The target is an anti-sigma factor antagonist from Nocardioides, and the sequence used here may represent just one domain of it. The binding site is a helical surface bordered by loops, with both hydrophobic and polar side chains and several acidic residues in the loops.

Target sequence: MYAENDLLDIAVTDHGDQTLVTLRGELDLATQGTFRTQVIDLLVSGSNRLVIDLSELDFLDSTGLGALIGIRRRAHALQGSMTLVCPTHAVMELFSIAGLEKVFDIRPSLDVALDSGVPQA

The binder is a nanobody (VHH) of 119 residues, which starts as: QVQLQESGGGLVQAGGSLRLSCAASGSTLSNYIMGWYRQAPGKLRELVAAINPGDTTIYADSVKGRFTISRDNAKNTVYLQMNSLKAEDTAVYYCNAFRVAGGEAYAYWGQGTQVTVSS

The two are predicted to dock like this:
């Protein structure tokens, strides 16, 4: 068995004043701590316009959902935002039963979620 | 604090049925989204079924038509009725309670109950 932290890959990319956080694997009880720590560090350092790409997230449970809610709250407290991109059907069903599909800012693609689509750097 | 205790697991032959129960203490379940998850050896944990306070339900594609989630608020208990069981349903089944209040998320898990389906 692999260590639980090996179940989530988090990639961070700058896109102007937006920060793209790409998730692969599982966001759940075992991995949500790593996710919260890394994203809170981004928020504290000033990266407060978050775009979180869920297109390759294989699994999300209620604990992982709680992490997303917590990050959204913190981003908004810092006058920023959290946009979610391309959740799978299974993830969308969980959002729906939790009453969160109208709470989260959900976009169908990175092209729609990112300003200009390509960083100017 | 919510404490969850699953029961009703066991050994059953393929084609058979089991009913899992999840009894809660420490708080009433009426405002929680209740869920059943399962994890087979060597596999990822997966959502099986969930029910919200308004009694809307969702099911994994692999169990639709065979499993039914329900709740009895008077008994503070959530059930998973599992019919037409298959070998691939063998797993530890976990109960989950989830609620969002005041911008905070609260999640609680049971210890799990083993379901083994023999062919």
């Amino acid at each position: 068995m692999y260590a639980e932290n090996d179940l989530l890959d988090i990639a961070v990319t700058d896109h102007g004043d937006q920060t793209l956080v790409t998730l692969r694997g599982e966001l759940d009880l075992a991995t949500q701590g790593t996710f919260r720590t890394q994203v809170i560090d981004l928020l504290v350092s000033g990266s407060n316009r978050l775009v979180i790409d869920l297109s390759e997230l294989d699994f999300l449970d209620s604990t992982g959902l709680g992490a997303l809610i917590g990050i959204r709250r913190r981003a908004h407290a810092l006058q920023g935002s959290m946009t979610l991109v391309c959740p799978t059907h299974a993830v969308m069903e969980l959002f729906s039963i939790a009453g969160l599909e109208k709470v989260f800012d959900i976009r169908p693609s990175l092209d729609v979620a990112l300003d200009s689509g390509v960083p100017q750097a | 604090q919510v404490q969850l205790q699953e029961s009703g697991g066991g050994l059953v032959q393929a084609g058979g049925s089991l009913r899992l129960s999840c009894a809660a203490s420490g708080s009433t379940l009426s405002n929680y989204i209740m869920g059943w998850y399962r994890q087979a050896p060597g596999k990822l944990r997966e959502l099986v079924a969930a029910i919200n306070p308004g009694d809307t339900t969702i099911y994994a594609d692999s169990v639709k038509g065979r499993f039914t989630i329900s709740r009895d608020n008077a008994k503070n208990t959530v059930y998973l009725q599992m019919n037409s069981l298959k070998a691939e349903d063998t797993a530890v089944y976990y109960c989950n309670a989830f609620r969002v209040a005041g911008g905070e998320a609260y999640a609680y898990w049971g210890q799990g109950t083993q379901v083994t389906v023999s062919s």

All structures and effects on binding described here are computed, and should be read as plausible estimates rather than measurements. Residues are numbered sequentially along each chain, not by an antibody scheme.

In the starting design, binder I33 in CDR1 and N52 and I58 in CDR2 gather around target I97. From CDR3, N96 hydrogen-bonds to target S62, F98 lies against target S62 and L65, A105 rests on target G66, and E104 forms a salt bridge with target R73. The framework also takes part, with binder Y37, L44, R45 and W109 together covering target E26, F59, D61, S62 and T63. Each mutant is made from the best design so far, the incumbent, and compared with it. All swaps are in the binder.

The first mutant, N52->R in CDR2, scores below the starting design. The asparagine sits against target I97 and hydrogen-bonds to its backbone. Arginine is much longer and probably cannot put a donor in the same place, although the mutant complex is too uncertain to show what it does instead.

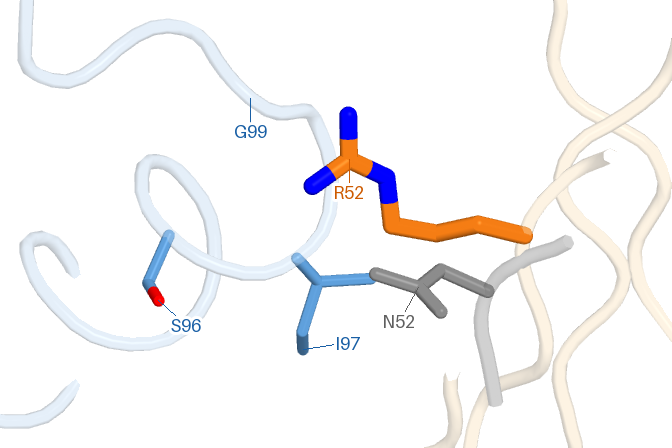
The N52->R swap beside target S96, I97 and G99, with the old side chain in gray, the new one in orange and target residues in blue. Throughout, dashed lines are the polar contacts of just the one model drawn; only those that persist from model to model count as bonds in the text.

In CDR3, F98->L is predicted to be harmful. Phenylalanine touches both S62 and L65 of the target, whereas leucine reaches only S62. Binder Y37 gains a hydrogen bond to target S62, but this apparently does not make up for the broad hydrophobic face of the ring.

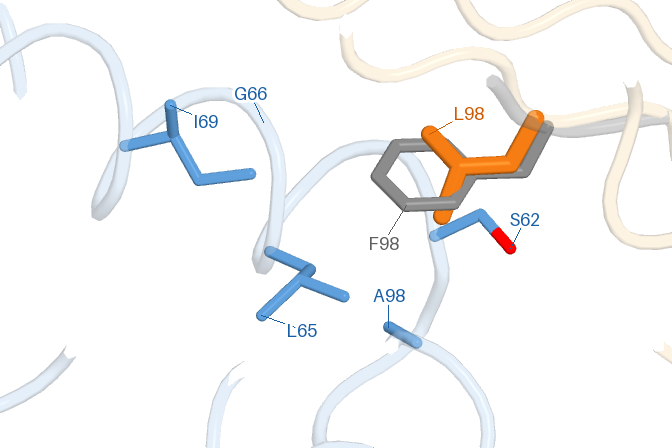
The F98->L swap with target S62, L65, G66, I69 and A98.

With N52->H, predicted affinity falls sharply. Histidine can donate a hydrogen bond, but its bulkier ring may not fit where the asparagine amide meets the backbone of target I97. No reliable binding geometry emerges to confirm this.

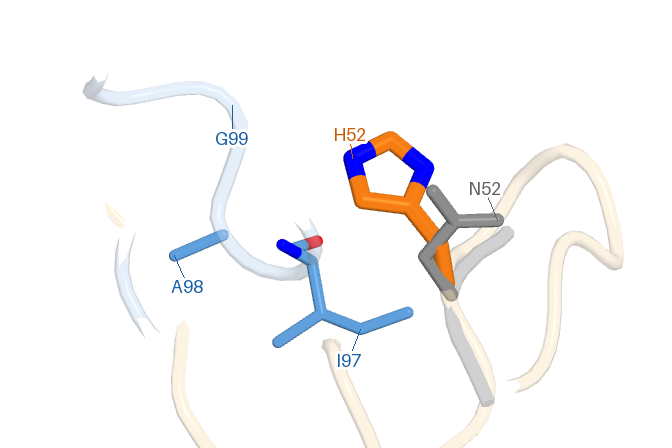
The N52->H swap near target I97, A98 and G99.

The F98->I mutant is far inferior by the score, and its placement on the target is uncertain. Isoleucine is hydrophobic, but it branches close to the backbone and may be even less able than leucine to reproduce the ring's contacts with target S62 and L65. Shape seems to matter here as well as hydrophobicity.

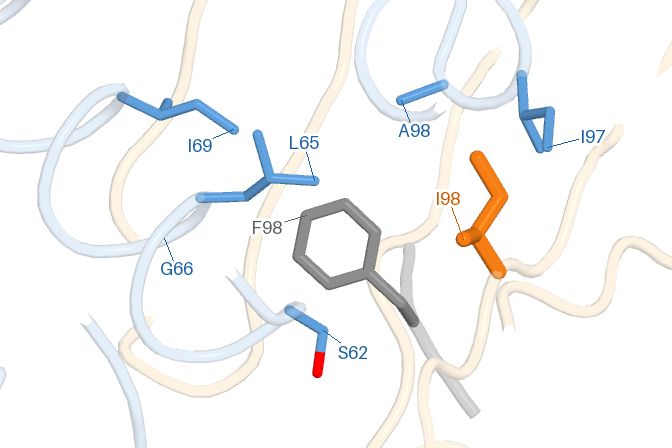
The F98->I swap among target S62, L65, G66, I69, I97 and A98.

N52->T scores far below the incumbent. Threonine is small and polar, yet its hydroxyl lies closer to the main chain than the asparagine amide does and may fall short of the backbone of target I97. This is an inference from chemistry, since the mutant's contacts cannot be assigned with confidence.

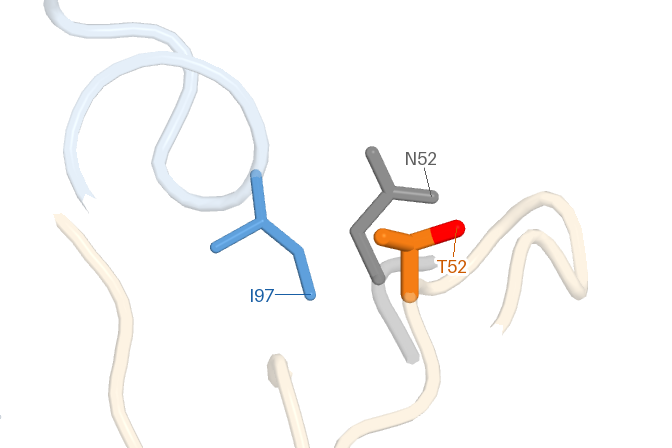
The N52->T swap next to target I97.

Predicted affinity falls with A105->Y in CDR3. Alanine lies on target G66, where the lack of a side chain allows a close approach to the helix. The mutant yields no trustworthy arrangement of the two proteins, and a long, rigid phenol ring may be the wrong shape for this spot.

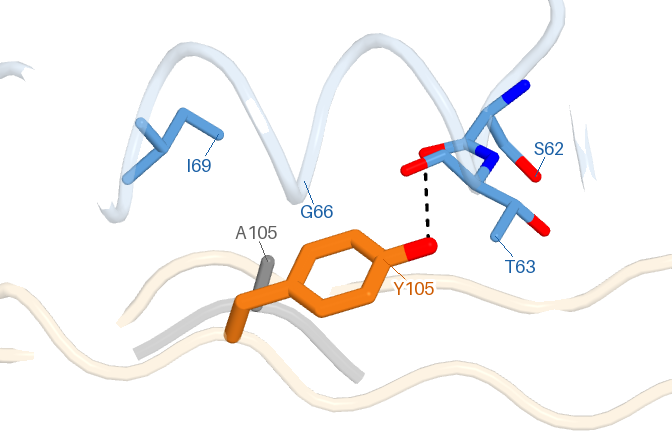
The A105->Y swap with target S62, T63, G66 and I69.

N96->M, at the base of CDR3, is inferior by the score. The asparagine hydrogen-bonds to target S62, while methionine is longer, largely nonpolar and a poor partner for a hydroxyl. Loss of that bond is a likely cause, though where the methionine ends up is unclear.

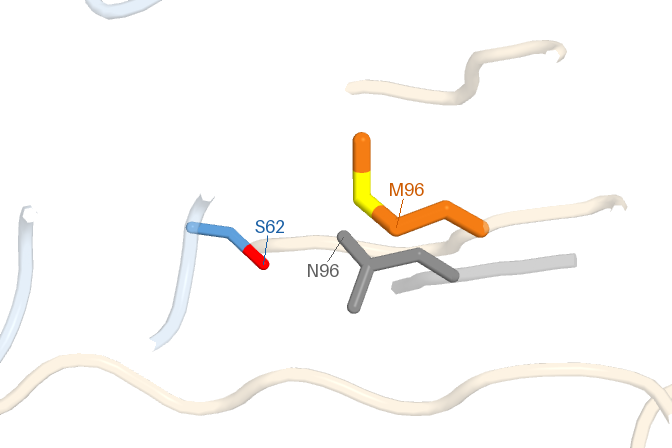
The N96->M swap beside target S62.

The CDR2 swap I58->V is predicted to be harmful. Isoleucine lies across target E93 and I97, and valine, one carbon smaller, probably covers less of that surface. Conservative as the change is, the binder can no longer be positioned reliably.

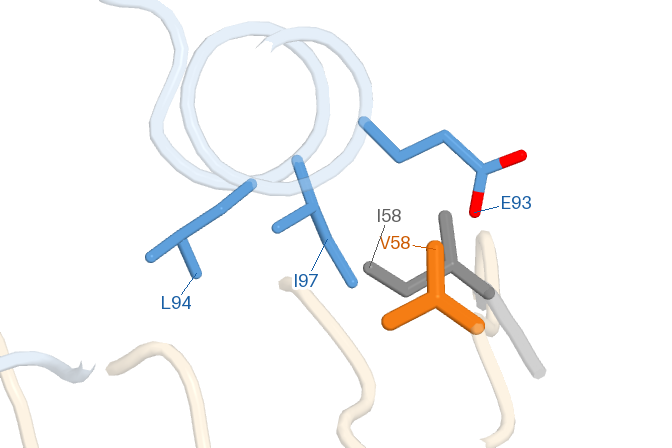
The I58->V swap facing target E93, L94 and I97.

D55->G, also in CDR2, is predicted to be harmless, scoring about level with the incumbent. Neither aspartate nor glycine makes a lasting contact with the target, which is consistent with a dispensable side chain. The swap brings no clear gain and is not kept.

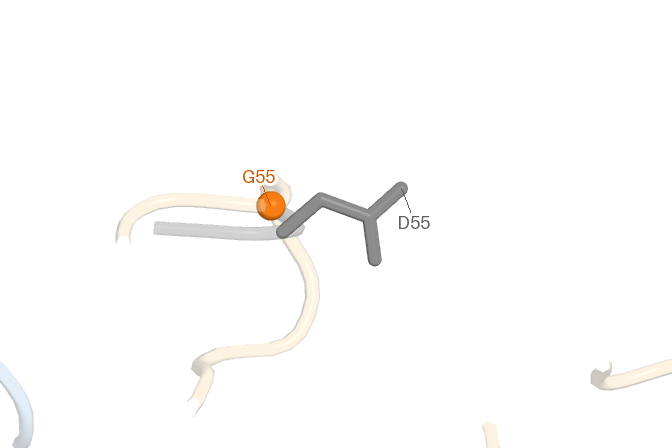
The D55->G swap, with no target residue near enough to draw.

For N52->I, predicted affinity falls steeply, and the mode of binding is unresolved. An isoleucine side chain cannot hydrogen-bond to the backbone of target I97 at all. Together with arginine, histidine and threonine, it suggests that this position depends on both the size and the bonding geometry of asparagine.

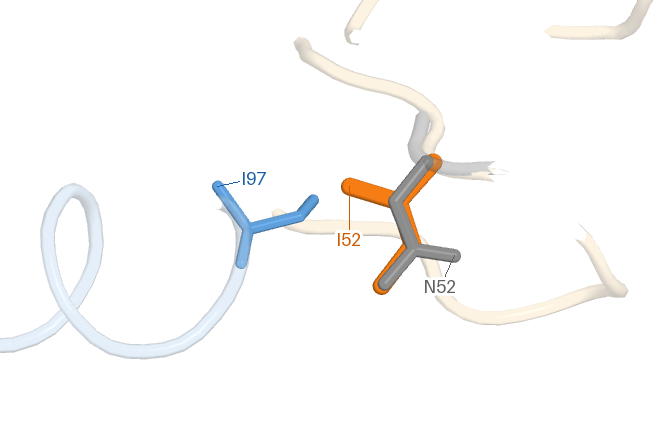
The N52->I swap beside target I97, with the mutant laid onto the earlier design's pose.

The CDR3 mutant E104->N scores about the same as the incumbent. The glutamate's salt bridge with target R73 becomes a hydrogen bond from asparagine to the same residue. A neutral polar partner thus seems sufficient for this arginine. The starting design remains the incumbent.

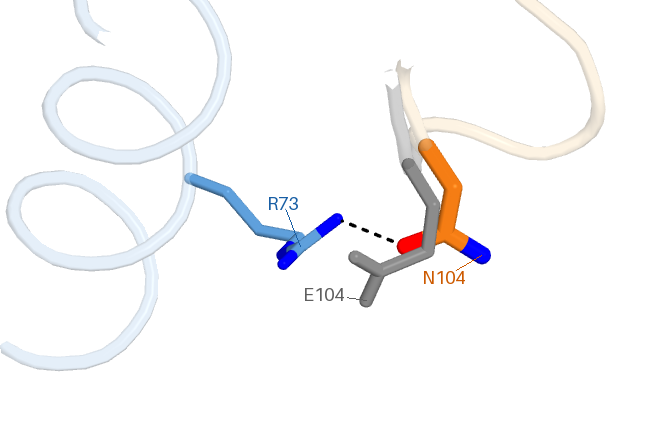
The E104->N swap opposite target R73.

A mutant combining T56->S in CDR2 with R99->I and A107->D in CDR3 is superior by the score. Binder residue 56 only grazes target I97 before and after, and residue 99 has no persistent target contact in either form. At 107, an alanine that merely brushes target S62 and T63 gives way to an aspartate that fits against both, hydrogen-bonds to both and also bonds to the T63 backbone. Elsewhere, binder I33 loses its contact with target I97.

Target S62 and T63 lie at the start of a helix, where hydroxyls and exposed backbone NH groups suit a carboxylate. That makes D107 a plausible source of the gain, but this mutant cannot separate the three swaps. All three are carried forward.

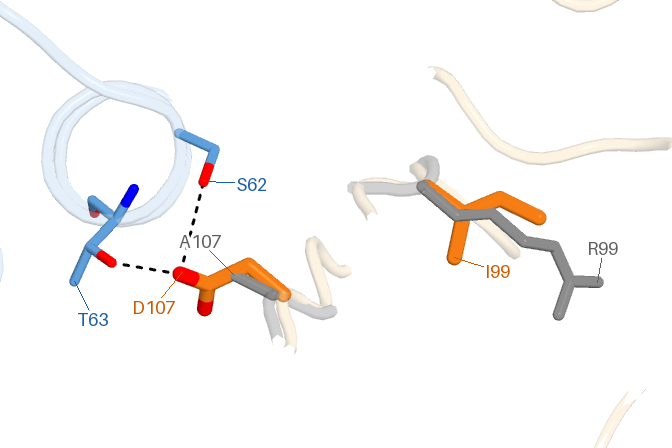
The A107->D and R99->I swaps, shown with target S62 and T63.

Predicted affinity rises with V100->I in CDR3. Valine hardly reaches target I69, whereas isoleucine settles against both I69 and L100 of the target. The closer fit to these hydrophobic side chains appears to outweigh the loss of a hydrogen bond between binder W109 and target T63. This mutant becomes the incumbent.

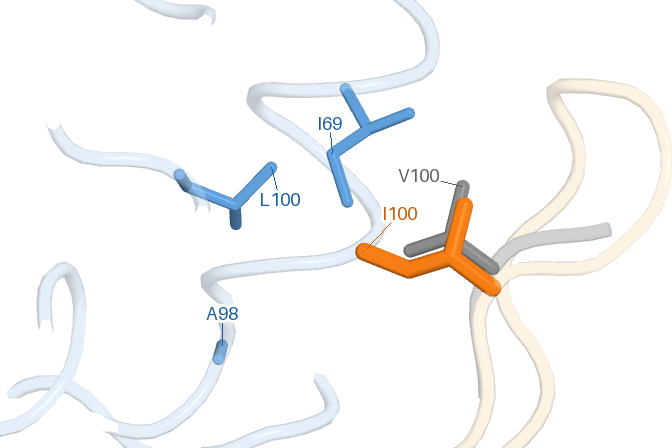
The V100->I swap with target I69, A98 and L100.

At the same position, I100->D leaves predicted affinity essentially unchanged. Aspartate keeps the contact with target I69 but not with target L100, and binder F98 now touches target I69 as well. A charge is surprisingly well tolerated here, perhaps because covering I69 matters more than the chemistry of the residue that does it, or because F98 compensates. The incumbent keeps its isoleucine.

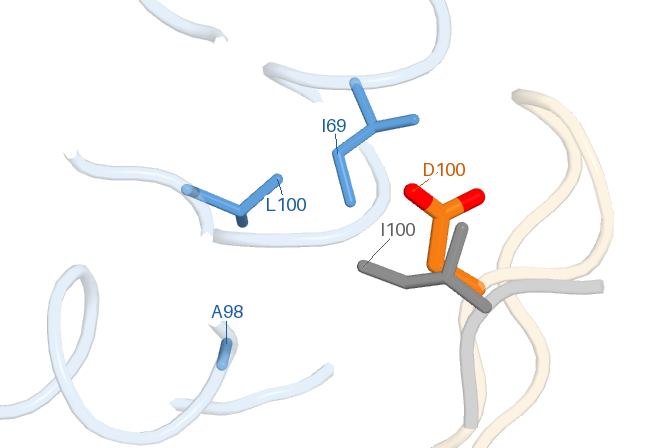
The I100->D swap with target I69, A98 and L100.

Made together, A50->F and I58->P in CDR2 and G103->Y in CDR3 score far below the incumbent. Before the swaps, A50 touches target I97, I58 spans target E93 and I97, and the backbone of G103 hydrogen-bonds to target R73. Afterwards, no dependable complex is predicted. Phenylalanine could crowd target I97, proline could distort the binder's backbone, and tyrosine could disfavor a loop shape that glycine allows. The loss cannot be assigned to any one of them.

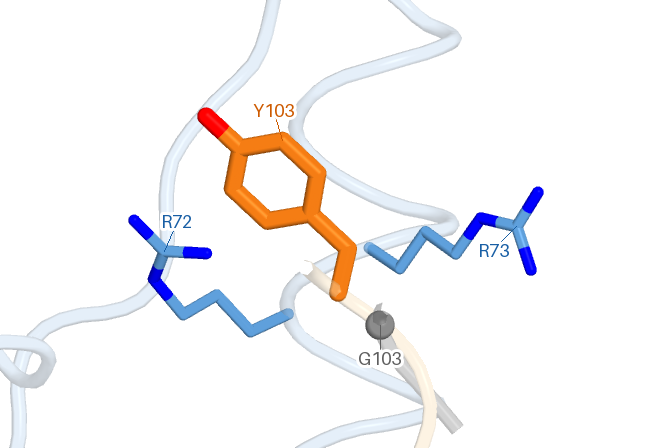
The G103->Y swap near target R72 and R73.

The combination of I58->M, F98->G and I100->V is predicted to be very harmful. It alters the side chains that cover target E93 and I97, S62 and L65, and I69 and L100, respectively, and leaves the new contacts undetermined. Earlier mutants point to the missing F98 ring and the return to valine as likely costs, but the effect of methionine at 58 is unknown.

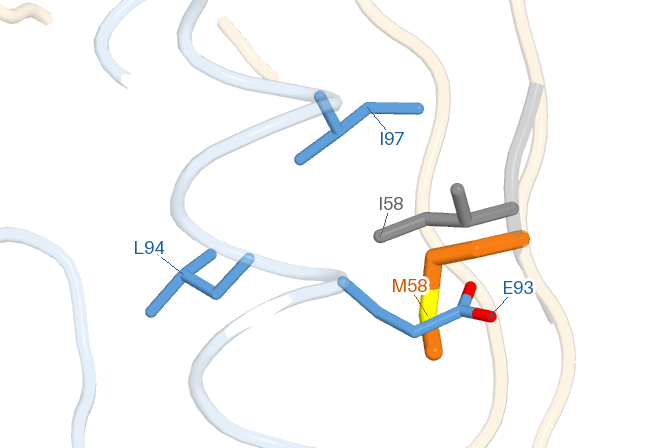
The I58->M swap facing target E93, L94 and I97.

M34->W in CDR1 scores above the incumbent and is kept. Neither methionine nor tryptophan contacts the target consistently, so direct contacts do not explain the result. The changes appear elsewhere: binder I33 regains target I97, binder L44 meets target D58, and binder R45 forms a salt bridge with target D28. This position usually points into the core of a nanobody, so the larger ring may subtly adjust how the binding face is presented.

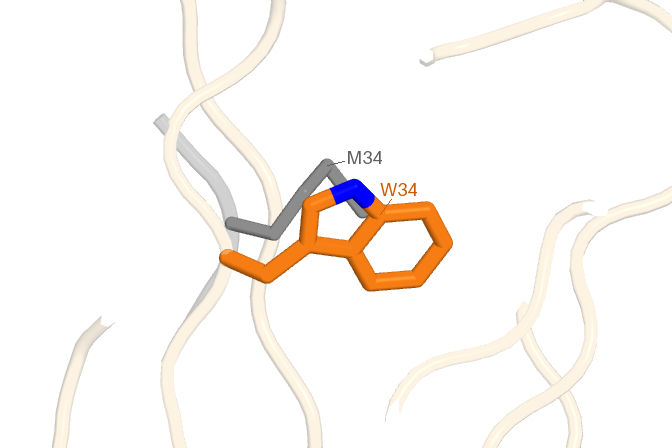
The M34->W swap, with no target residue within drawing range.

The D107->N mutant is inferior by the score. Asparagine still touches and hydrogen-bonds to target S62, but the bonds to target T63 and its backbone disappear. Binder L44 also loses target D58, and binder R45 loses salt bridges with target D28 and D61. Because the two side chains are nearly the same size, the result suggests that the start of this helix prefers a charged group in which both ends accept hydrogen bonds. Aspartate stays.

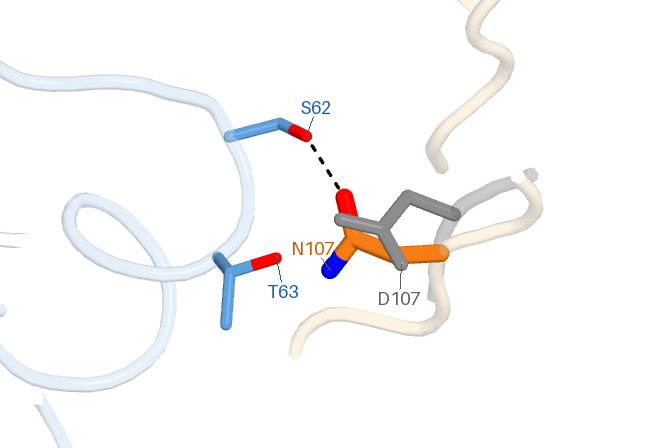
The D107->N swap beside target S62 and T63.

A105->L is predicted to be helpful and is adopted. In the incumbent, alanine makes only glancing contact with target S62 and G66, while leucine lies along the helix against S62, L65, G66 and I69. A medium-sized aliphatic side chain seems to fill the hollow over the glycine in a way that tyrosine may not. Tyrosine was tried in the starting design, however, so the comparison is not exact.

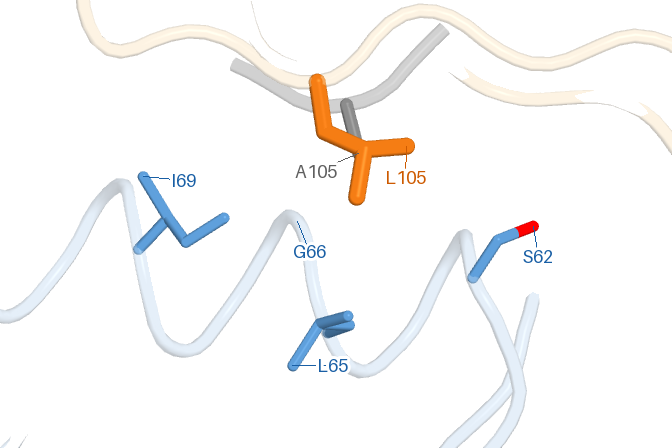
The A105->L swap with target S62, L65, G66 and I69.

This last mutant is the best design overall and scores far above the start, with a confidently predicted interface. It carries M34->W, T56->S, R99->I, V100->I, A105->L and A107->D.

Final sequence: QVQLQESGGGLVQAGGSLRLSCAASGSTLSNYIWGWYRQAPGKLRELVAAINPGDSTIYADSVKGRFTISRDNAKNTVYLQMNSLKAEDTAVYYCNAFIIAGGELYDYWGQGTQVTVSS

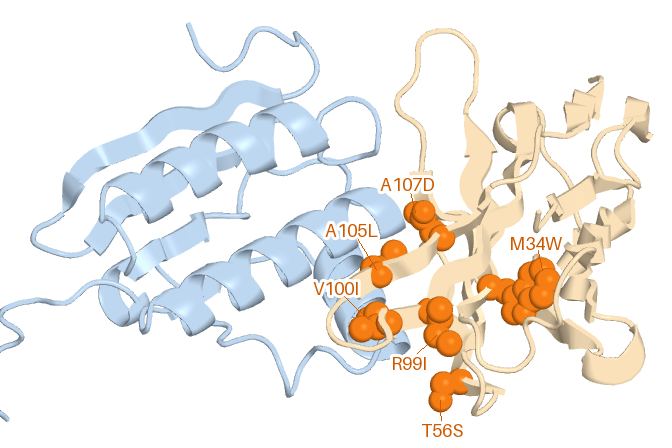
The whole final complex, with the target in pale blue, the binder in pale orange and the side chains that differ from the start as orange spheres.

The predictions favor a binder that covers the target's helices with well-fitted hydrophobic side chains and anchors them with short polar ones. Around target I97, this means asparagine at binder position 52 for the backbone hydrogen bond and isoleucine at 58, with I33 and A50 alongside. Over target L65, G66 and I69, it means phenylalanine at binder position 98, which in the final design also reaches target L94 and A98, leucine at 105, and a residue at 100 that reaches target I69, as both isoleucine and aspartate do. Target S62 and T63 are best served by asparagine at binder position 96 and aspartate at 107. Target R73 accepts either glutamate or asparagine at binder position 104, and tryptophan at 34 is favored, apparently indirectly. Binder framework residues Y37, L44, R45 and W109 cover target E26, F59 and D61, although no swap tests them.

The predictions disfavor each tested replacement of binder N52, aliphatic residues in place of F98, a shorter side chain at 58, methionine at 96, tyrosine at 105 and removal of the charge at 107. At positions 58, 98 and 107, even a chemically conservative swap lowers the expected affinity.